Nanobody substitutions against a Fido domain-containing protein

A tryptophan on a helix is the landmark of this site on the target, a Fido domain-containing protein. The largely helical surface around it mixes hydrophobic side chains with histidines and acidic residues. All structures and outcomes here are computed predictions, and nothing has been measured.

Target sequence: MIIRLTCEAVIAINESVTGPDHGLDSRDLLESAVGEPFQTWGGDDFHPTLVEKAAVLLRGIASNHPFRDGNKRTSWLSCVNFLALNESPLDRAKIDPILAGHMVLNVVKGEISYQDVAVWLAEHLQ

Starting nanobody: EVQLVESGGGLVQAGGSLRLFCAASGFTIKNGIMAWLRQAPGKRREWVATILGEDVTEYADSVKDRFTISRDNAKNTVSLQMNSLKPEDTAIYFCARKVLRRRGGIPEVYYYWGQGTQVTVSS

Modelled complex:
């Protein structure tokens, strides 16, 4: 069973990266992003693997832009924490934070797909 | 049909440079993860470099700062610029497309391979 990251957990992550400038502009956009990884169709999972769910979560937060600031950093850290919560943590020693930021930007721009992100995540798990 | 064709291999002296090319057909490289791998005689295939999106590149420690992976979306090609070549770089170099495959819900990275191009670095 895959454990979900709550909206409140994502809000806490955003607060940690933005500090006193934190702010949630739209709870509806946040709920949409947090819920998307777990969408089903007639009981069938749209995103059946853990790494696909993590990639969809990352894209959703970064693209929906629910926060005043820090949406890209929040999307990345939410992905990291989601994988860790599900006993499949990323090997952070192998990951350049600047590269991760570029990956998030490329996802938002549509230069890479969430499936491509999922492949990348699978190769960077501990 | 997905097809990858490597070219640009050859014989080069140690310290020299060589540029490999990979022509892709049957898919658009803009929308995929592309990689270079290599296989020396008697050894298993090892990862060399990966390119994702416009500027997300990763390199094996053994080639970092000497090799550069790049892509040309207009020509649907990936290239590998190899500088400061050493005899241990001698291998068949393969272009690959990486995709996620599911096996009972368990993610597995799968590779579509080219035929390879031989690079030989002499002392």
């Amino acid at each position: 069973m895959i454990i979900r990251l709550t909206c409140e957990a994502v809000i806490a992550i955003n607060e940690s990266v933005t500090g006193p400038d934190h702010g949630l502009d739209s709870r509806d956009l946040l709920e949409s992003a947090v819920g998307e990884p777990f969408q089903t169709w007639g009981g069938d999972d749209f995103h059946p693997t853990l790494v696909e769910k993590a990639a969809v979560l990352l894209r959703g937060i970064a693209s929906n832009h629910p926060f005043r600031d820090g949406n890209k950093r929040t999307s990345w850290l939410s992905c990291v924490n989601f994988l860790a919560l599900n006993e499949s943590p990323l090997d952070r020693a192998k990951i350049d934070p600047i590269l991760a930021g570029h990956m998030v930007l490329n996802v938002v721009k549509g230069e890479i797909s969430y499936q491509d992100v999922a492949v990348w995540l699978a190769e960077h798990l501990q | 049909e997905v097809q990858l064709v490597e070219s640009g291999g050859g014989l080069v002296q140690a310290g020299g440079s060589l540029r490999l090319f990979c022509a892709a057909s049957g898919f658009t490289i803009k929308n995929g993860i592309m990689a270079w791998l290599r296989q020396a005689p008697g050894k298993r295939r090892e990862w060399v470099a990966t390119i994702l999106g416009e500027d997300v590149t990763e390199y094996a420690d053994s080639v970092k700062d000497r090799f550069t992976i790049s892509r040309d979306n207009a020509k649907n090609t990936v290239s590998l610029q190899m500088n400061s070549l050493k005899p241990e770089d001698t291998a068949i170099y393969f272009c690959a497309r990486k995709v996620l495959r599911r096996r009972g819900g368990i993610p597995e990275v799968y590779y579509y391979w080219g035929q390879g191009t031989q690079v030989t670095v002499s002392s």

Numbering is sequential along each chain and follows no antibody scheme. At the start, the binder's CDR2 lies against target Trp120, Leu99, His102 and Met103, CDR1 touches target Asp116 and Val119, and CDR3 reaches target Glu123 and Glu52. Each variant is made from, and compared with, the best design so far, called the incumbent.

Adding Y110G to the binder should make binding tighter. This CDR3 position has no steady target contact as tyrosine or glycine, and neighboring binder Tyr111 loses its hydrogen bond to target Glu123. The contacts do not explain the gain, though glycine may let the loop settle differently. Y110G is carried forward.

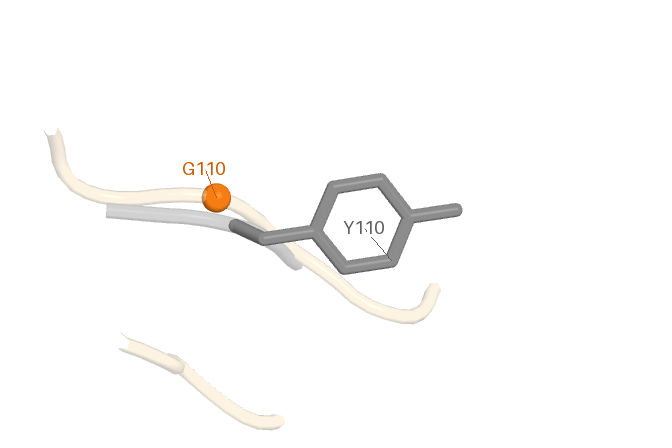
Y110G, with the old side chain gray and the new residue orange; target residues, blue in close-ups, are too distant to appear. These views use one predicted model apiece and draw its polar contacts as dashes; the text follows the consensus of the predictions, so the two can differ.

For G53V/V99L, the predicted effect on binding is strongly unfavorable. In the incumbent, CDR2 Gly53 grazes target Asn106, Glu111 and Ile112, and CDR3 Val99 grazes target Val119. The variant cannot be placed reliably on the target. Valine may crowd a spot that suits glycine, but the two substitutions are not tested separately.

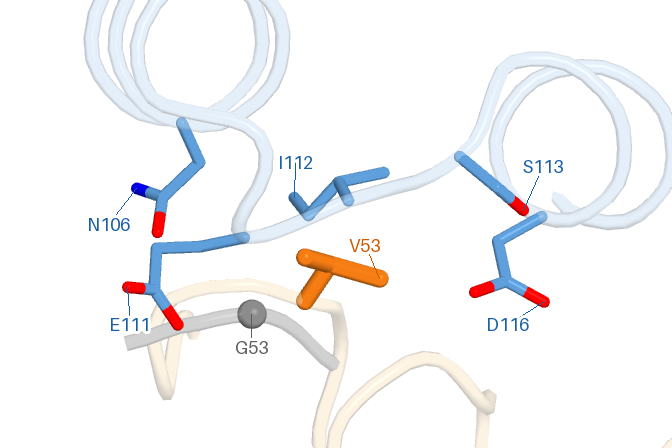
G53V laid onto the incumbent's pose, with target Asn106, Glu111, Ile112, Ser113 and Asp116.

Predicted affinity for the V56N/V109A variant goes down sharply. Binder Val56 in CDR2 normally rests against target Leu99, His102 and Met103, and Val109 in CDR3 against target Val119 and Glu123. No dependable complex emerges for the variant. Making one valine polar and shortening the other plausibly weakens two packing patches at once.

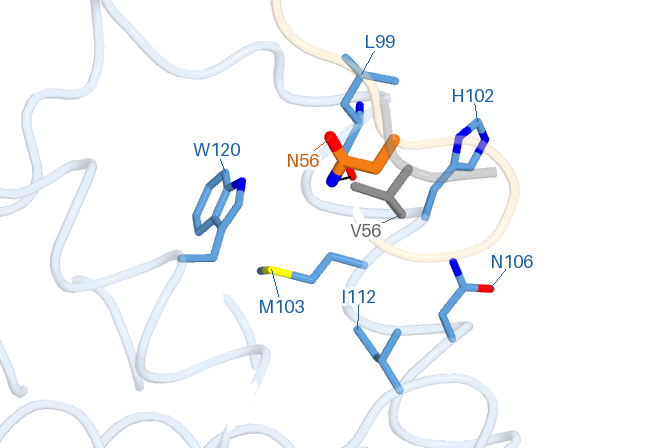
V56N among target Leu99, His102, Met103 and Trp120.

Against the incumbent, the V99T variant roughly ties on predicted affinity. Either CDR3 side chain only brushes target Val119, although binder Leu100 now packs against that residue. Threonine has nearly the shape of valine, which may be all this peripheral position needs. The incumbent keeps Val99.

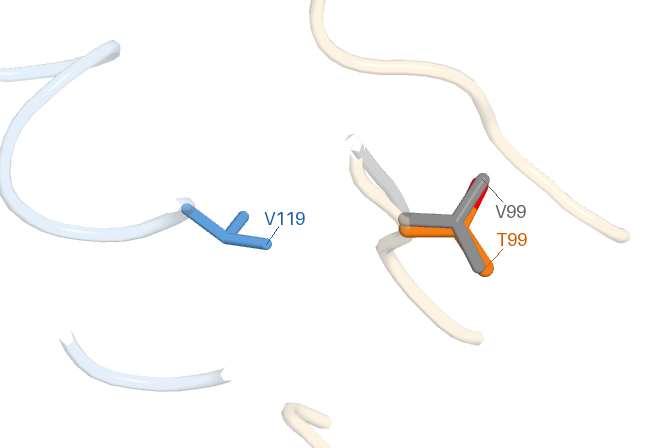
V99T beside target Val119.

With K98D/R102Y in place, the target is expected to be engaged far worse than by the incumbent. The substitutions remove two CDR3 salt bridges, from Lys98 to target Glu123 and from Arg102 to target Glu52, and the model finds no convincing pose. Aspartate would put a negative charge near Glu123, a likely penalty, though its share of the loss is unknown.

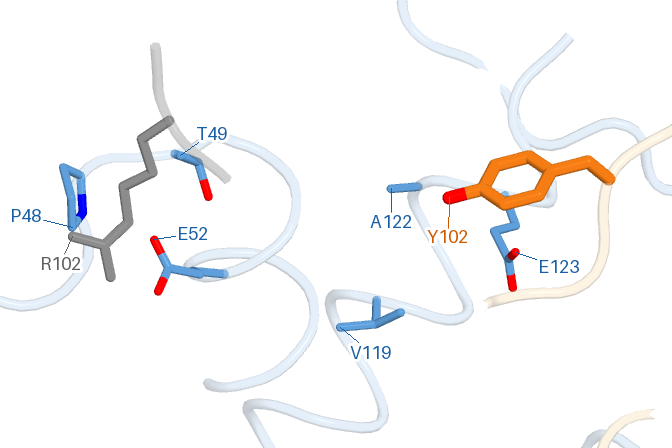
R102Y laid onto the incumbent's pose, with target Pro48, Thr49, Glu52 and Glu123.

Adding D55I/V99G should make binding much weaker. In CDR2, Asp55 hydrogen-bonds to target His102 and Asn106, whereas isoleucine only packs against His102. In CDR3, Gly99 still skims target Val119 and Val109 gains target Ala122, but Arg102 loses its hold on target Pro48, Thr49 and Glu52. Glycine may loosen CDR3, or isoleucine may fit poorly beside polar groups.

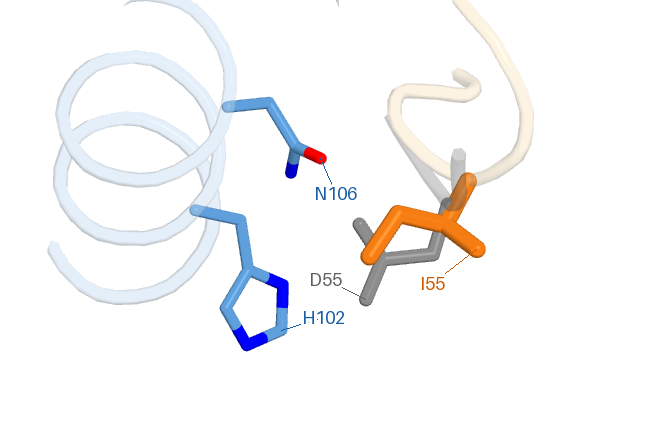
D55I beside target His102 and Asn106.

D55S has essentially no predicted effect on binding. Serine gives up both hydrogen bonds for a light touch on target Asn106, and binder Arg102 again loses its salt bridge to target Glu52. These interactions therefore seem dispensable, and their loss alone is unlikely to explain the previous result. The incumbent is unchanged.

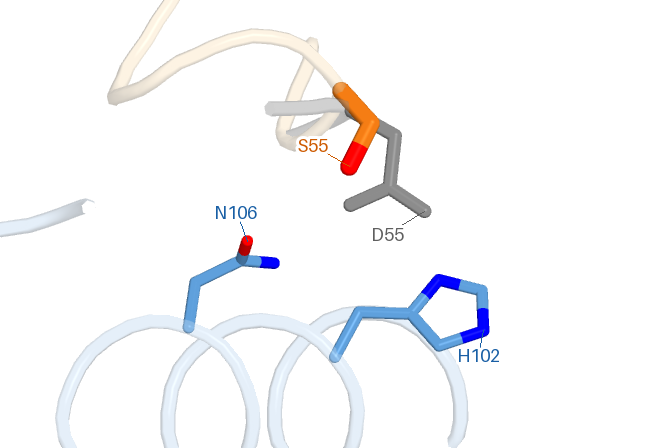
D55S beside target His102 and Asn106.

Predicted affinity for the R103L variant stays about the same. Neither side chain at this CDR3 position makes a lasting target contact. Elsewhere, binder Leu100 gains packing against target Val119, while binder Glu54 comes near the like charge of target Glu111, and these shifts may offset each other. Arg103 stays.

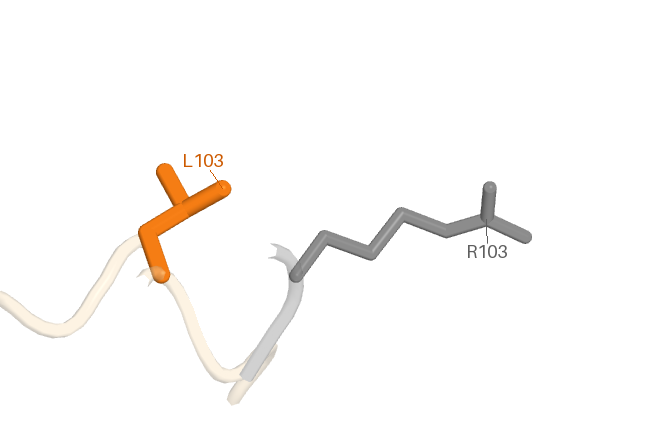
R103L, with no target residue near enough to draw.

Against the incumbent, the Y111F variant loses on predicted affinity. Both rings at this CDR3 position make only glancing contact with target Glu123, so the contacts leave the loss unexplained. The tyrosine hydroxyl no longer bonds to Glu123 in the incumbent, but a polar group may still suit this spot better than a bare hydrophobic ring.

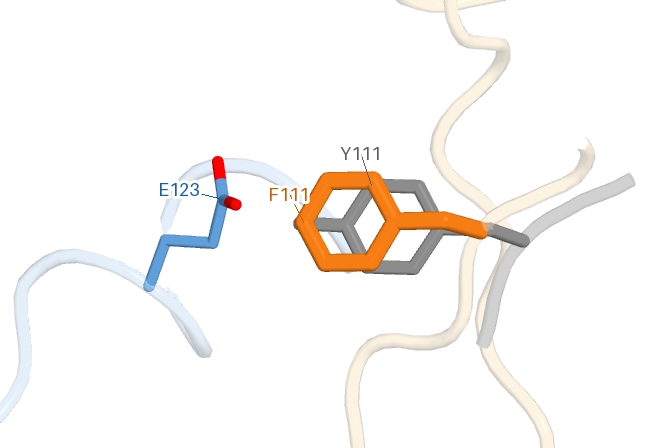
Y111F beside target Glu123.

With I33L/D55S/G105R/Y111D in place, the target is modelled as better engaged than by the incumbent. In CDR1, Leu33 keeps target Val119 and trades Asp116 for Trp120, a more natural partner for a hydrophobic side chain. In CDR3, where Gly105 had no stable contact, Arg105 packs against target Ile2 and forms a backbone-to-backbone hydrogen bond with target Leu50. Binder Ser55 only brushes target Leu99 and Asn106, binder Asp111 has no steady partner, and binder Val109 shifts from target Val119 to Ala122. The new contacts at positions 33 and 105 are plausible sources of the gain, but neither is isolated. All four substitutions are carried forward.

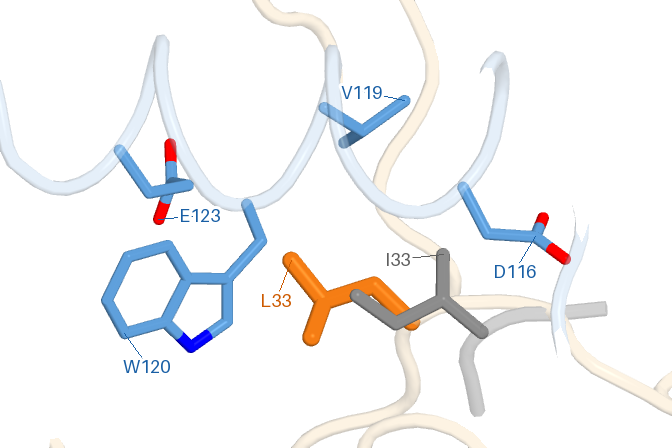
I33L with target Asp116, Val119, Trp120 and Glu123.

Adding N31G/T57I should make binding tighter. In CDR1, Asn31 packs against target Ile112, while glycine only skims Glu111, Ile112 and Asp116. CDR2 position 57 grazes target Leu99 before and after, and neighboring binder Val56 gains contact with target Trp120. The pair may let CDR2 seat more closely on the tryptophan, and both join the incumbent.

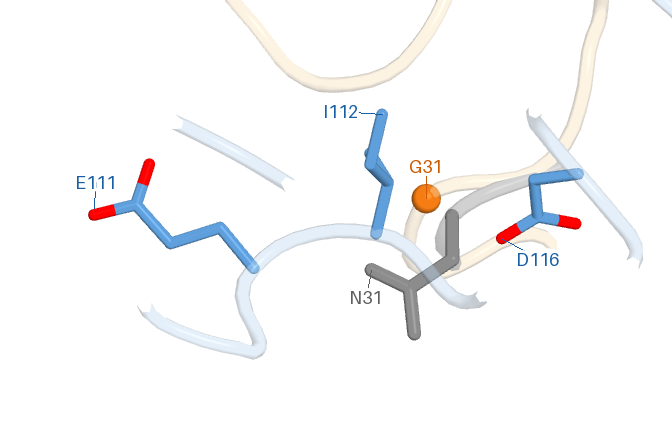
N31G with target Glu111, Ile112 and Asp116.

The computed effect of G31V/E58V/K98H/R102N is strongly unfavorable. In the incumbent, CDR2 Glu58 lies against target Leu99 and hydrogen-bonds to target Trp120 and His124, while binder Lys98 pairs with target Glu123. Binder Gly31 and, by now, Arg102 touch the target only lightly. The variant has no reliable pose. Valine cannot accept those hydrogen bonds, and histidine is shorter than lysine and mostly neutral, so positions 58 and 98 are the likeliest causes.

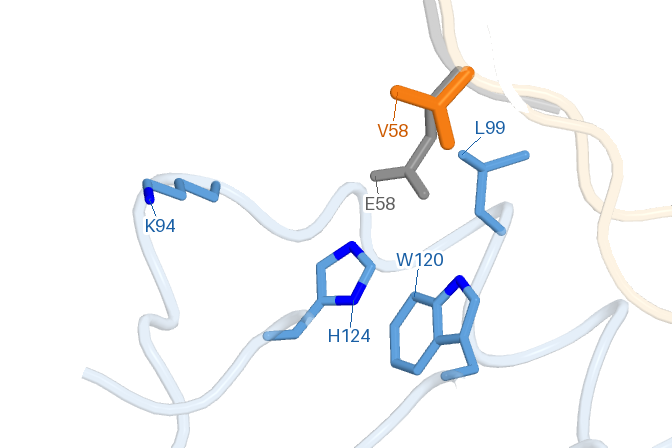
E58V laid onto the incumbent's pose, with target Lys94, Leu99, Trp120 and His124.

Predicted affinity for the L52N/S55H/E58I/R102Y variant falls steeply. In the incumbent's CDR2, Leu52 nestles among target Met103, Ile112, Asp116 and Trp120, and Ser55 now hydrogen-bonds to target Asn106. The model cannot settle on a complex for the variant. A polar residue in the leucine's largely hydrophobic niche and a hydrophobic one in place of binder Glu58 both look mismatched, although any of the four substitutions could contribute.

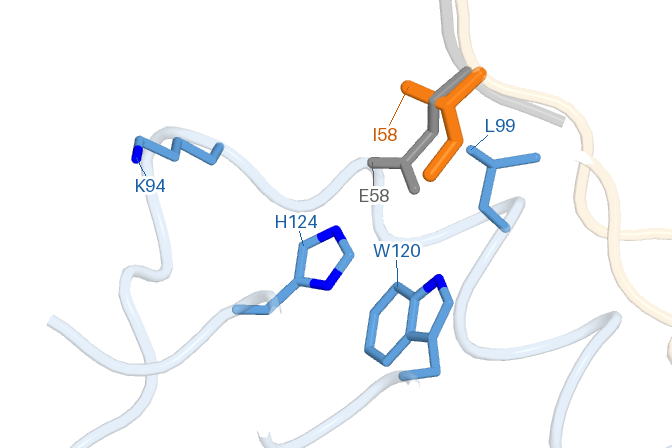
E58I laid onto the incumbent's pose, with target Lys94, Leu99, Trp120 and His124.

Against the incumbent, the L33M/L52F/I106V/P107T variant loses heavily on predicted affinity. Binder Met33 and Phe52 keep their predecessors' contacts and add target Glu123 and Val117, respectively. In CDR3, Val106 loses faint contacts with target Ser88 and Leu125, and Thr107 keeps target Thr49 but loses Val51. Also gone are the hydrogen bonds from binder Ser55 to target Asn106 and binder Arg105 to target Leu50, along with the packing of binder Val56 against Trp120. Larger side chains may prop the interface open, or removing the proline may reshape CDR3.

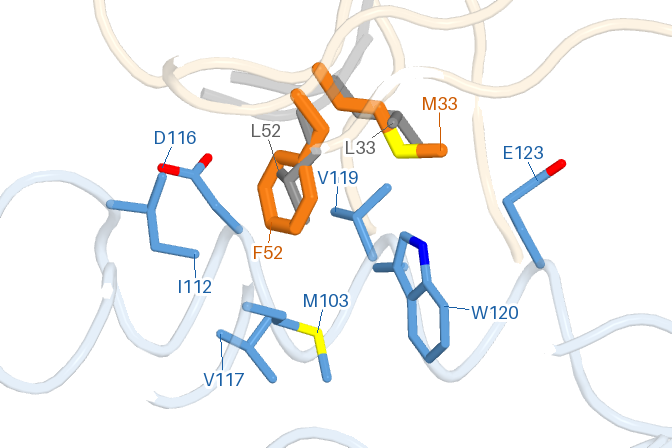
L52F and L33M with target Met103, Ile112, Val117, Val119, Trp120 and Glu123.

With K98E/R105E in place, the target is predicted to be engaged far worse than by the incumbent. Binder Lys98 supplies the salt bridge to target Glu123, and binder Arg105 now hydrogen-bonds to the backbone at both target Leu50 and Asn86. With both charges reversed, no trustworthy pose remains. Repulsion from Glu123 is a reasonable inference, consistent with the aspartate tried earlier, but Lys98 is never changed alone.

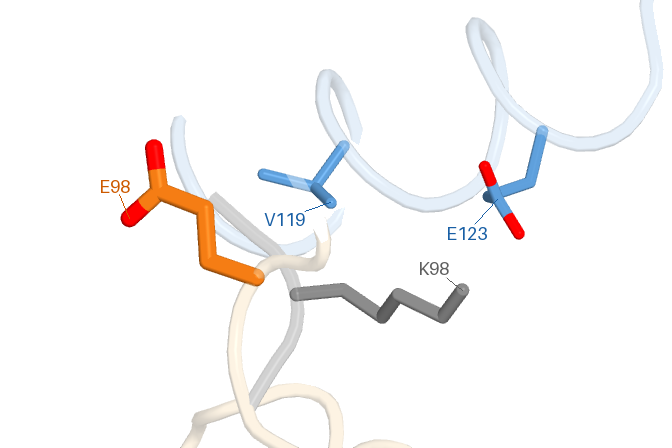
K98E laid onto the incumbent's pose, with target Val119 and Glu123.

Adding G31F/L52P should make binding much weaker. Binder Gly31 sits close to target Glu111, Ile112 and Asp116, where a phenyl ring may not fit. Proline removes the leucine that packs against target Met103 and Trp120, and could distort CDR2. The variant cannot be positioned with confidence, so both explanations are tentative.

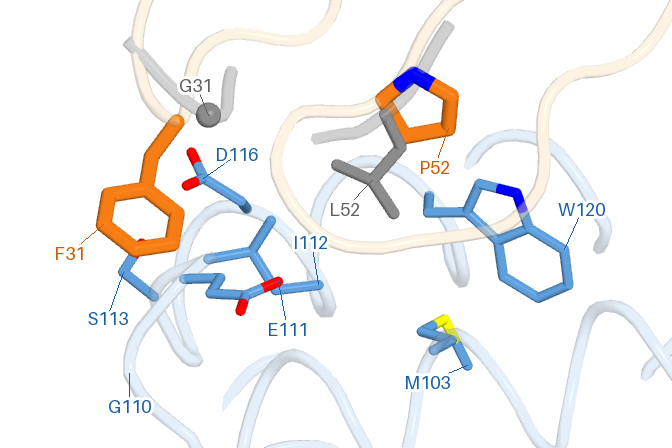
G31F and L52P laid onto the incumbent's pose, with target Met103, Glu111, Ile112, Asp116 and Trp120.

The best design overall carries N31G/I33L/D55S/T57I/G105R/Y110G/Y111D. It is predicted to bind far better than the starting nanobody, and its interface is modelled with confidence.

Final nanobody: EVQLVESGGGLVQAGGSLRLFCAASGFTIKGGLMAWLRQAPGKRREWVATILGESVIEYADSVKDRFTISRDNAKNTVSLQMNSLKPEDTAIYFCARKVLRRRGRIPEVGDYWGQGTQVTVSS

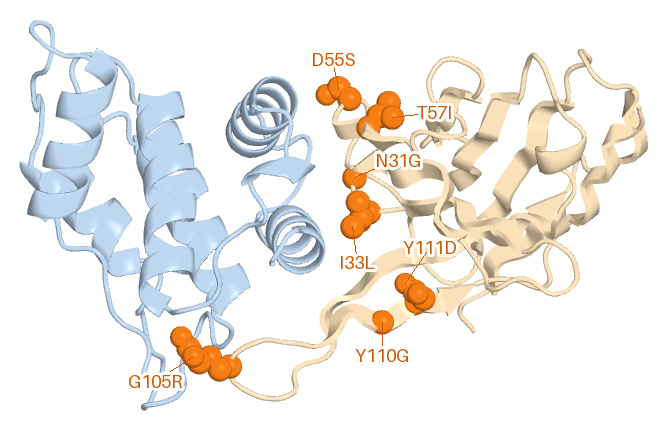
The whole final complex, with the target pale blue, the binder pale orange and side chains that differ from the start as orange spheres.

The predictions favor a binder that surrounds target Trp120 with medium-sized aliphatic side chains, namely Leu33, Leu52 and Val56, which between them also cover target Met103, Ile112 and Val119. They favor a hydrogen-bond acceptor, binder Glu58, for target Trp120 and His124, and a positive charge, binder Lys98, for target Glu123. CDR3 extends the interface through Arg105, which bonds to the target backbone, and through nonpolar Leu100, Pro107 and Val109. On the binder, glycine appears to suit positions 31, 53 and 110, a small polar residue position 55, and a polar residue position 111.

The predictions disfavor acidic residues at binder positions 98 and 105, hydrophobic replacements for Glu58, polar residues at 52 and 56, proline or an aromatic ring at 52, added bulk at 31 and 53, and phenylalanine at 111. Most of these preferences come from substitutions made together, so they are firmer as a pattern than for any single position.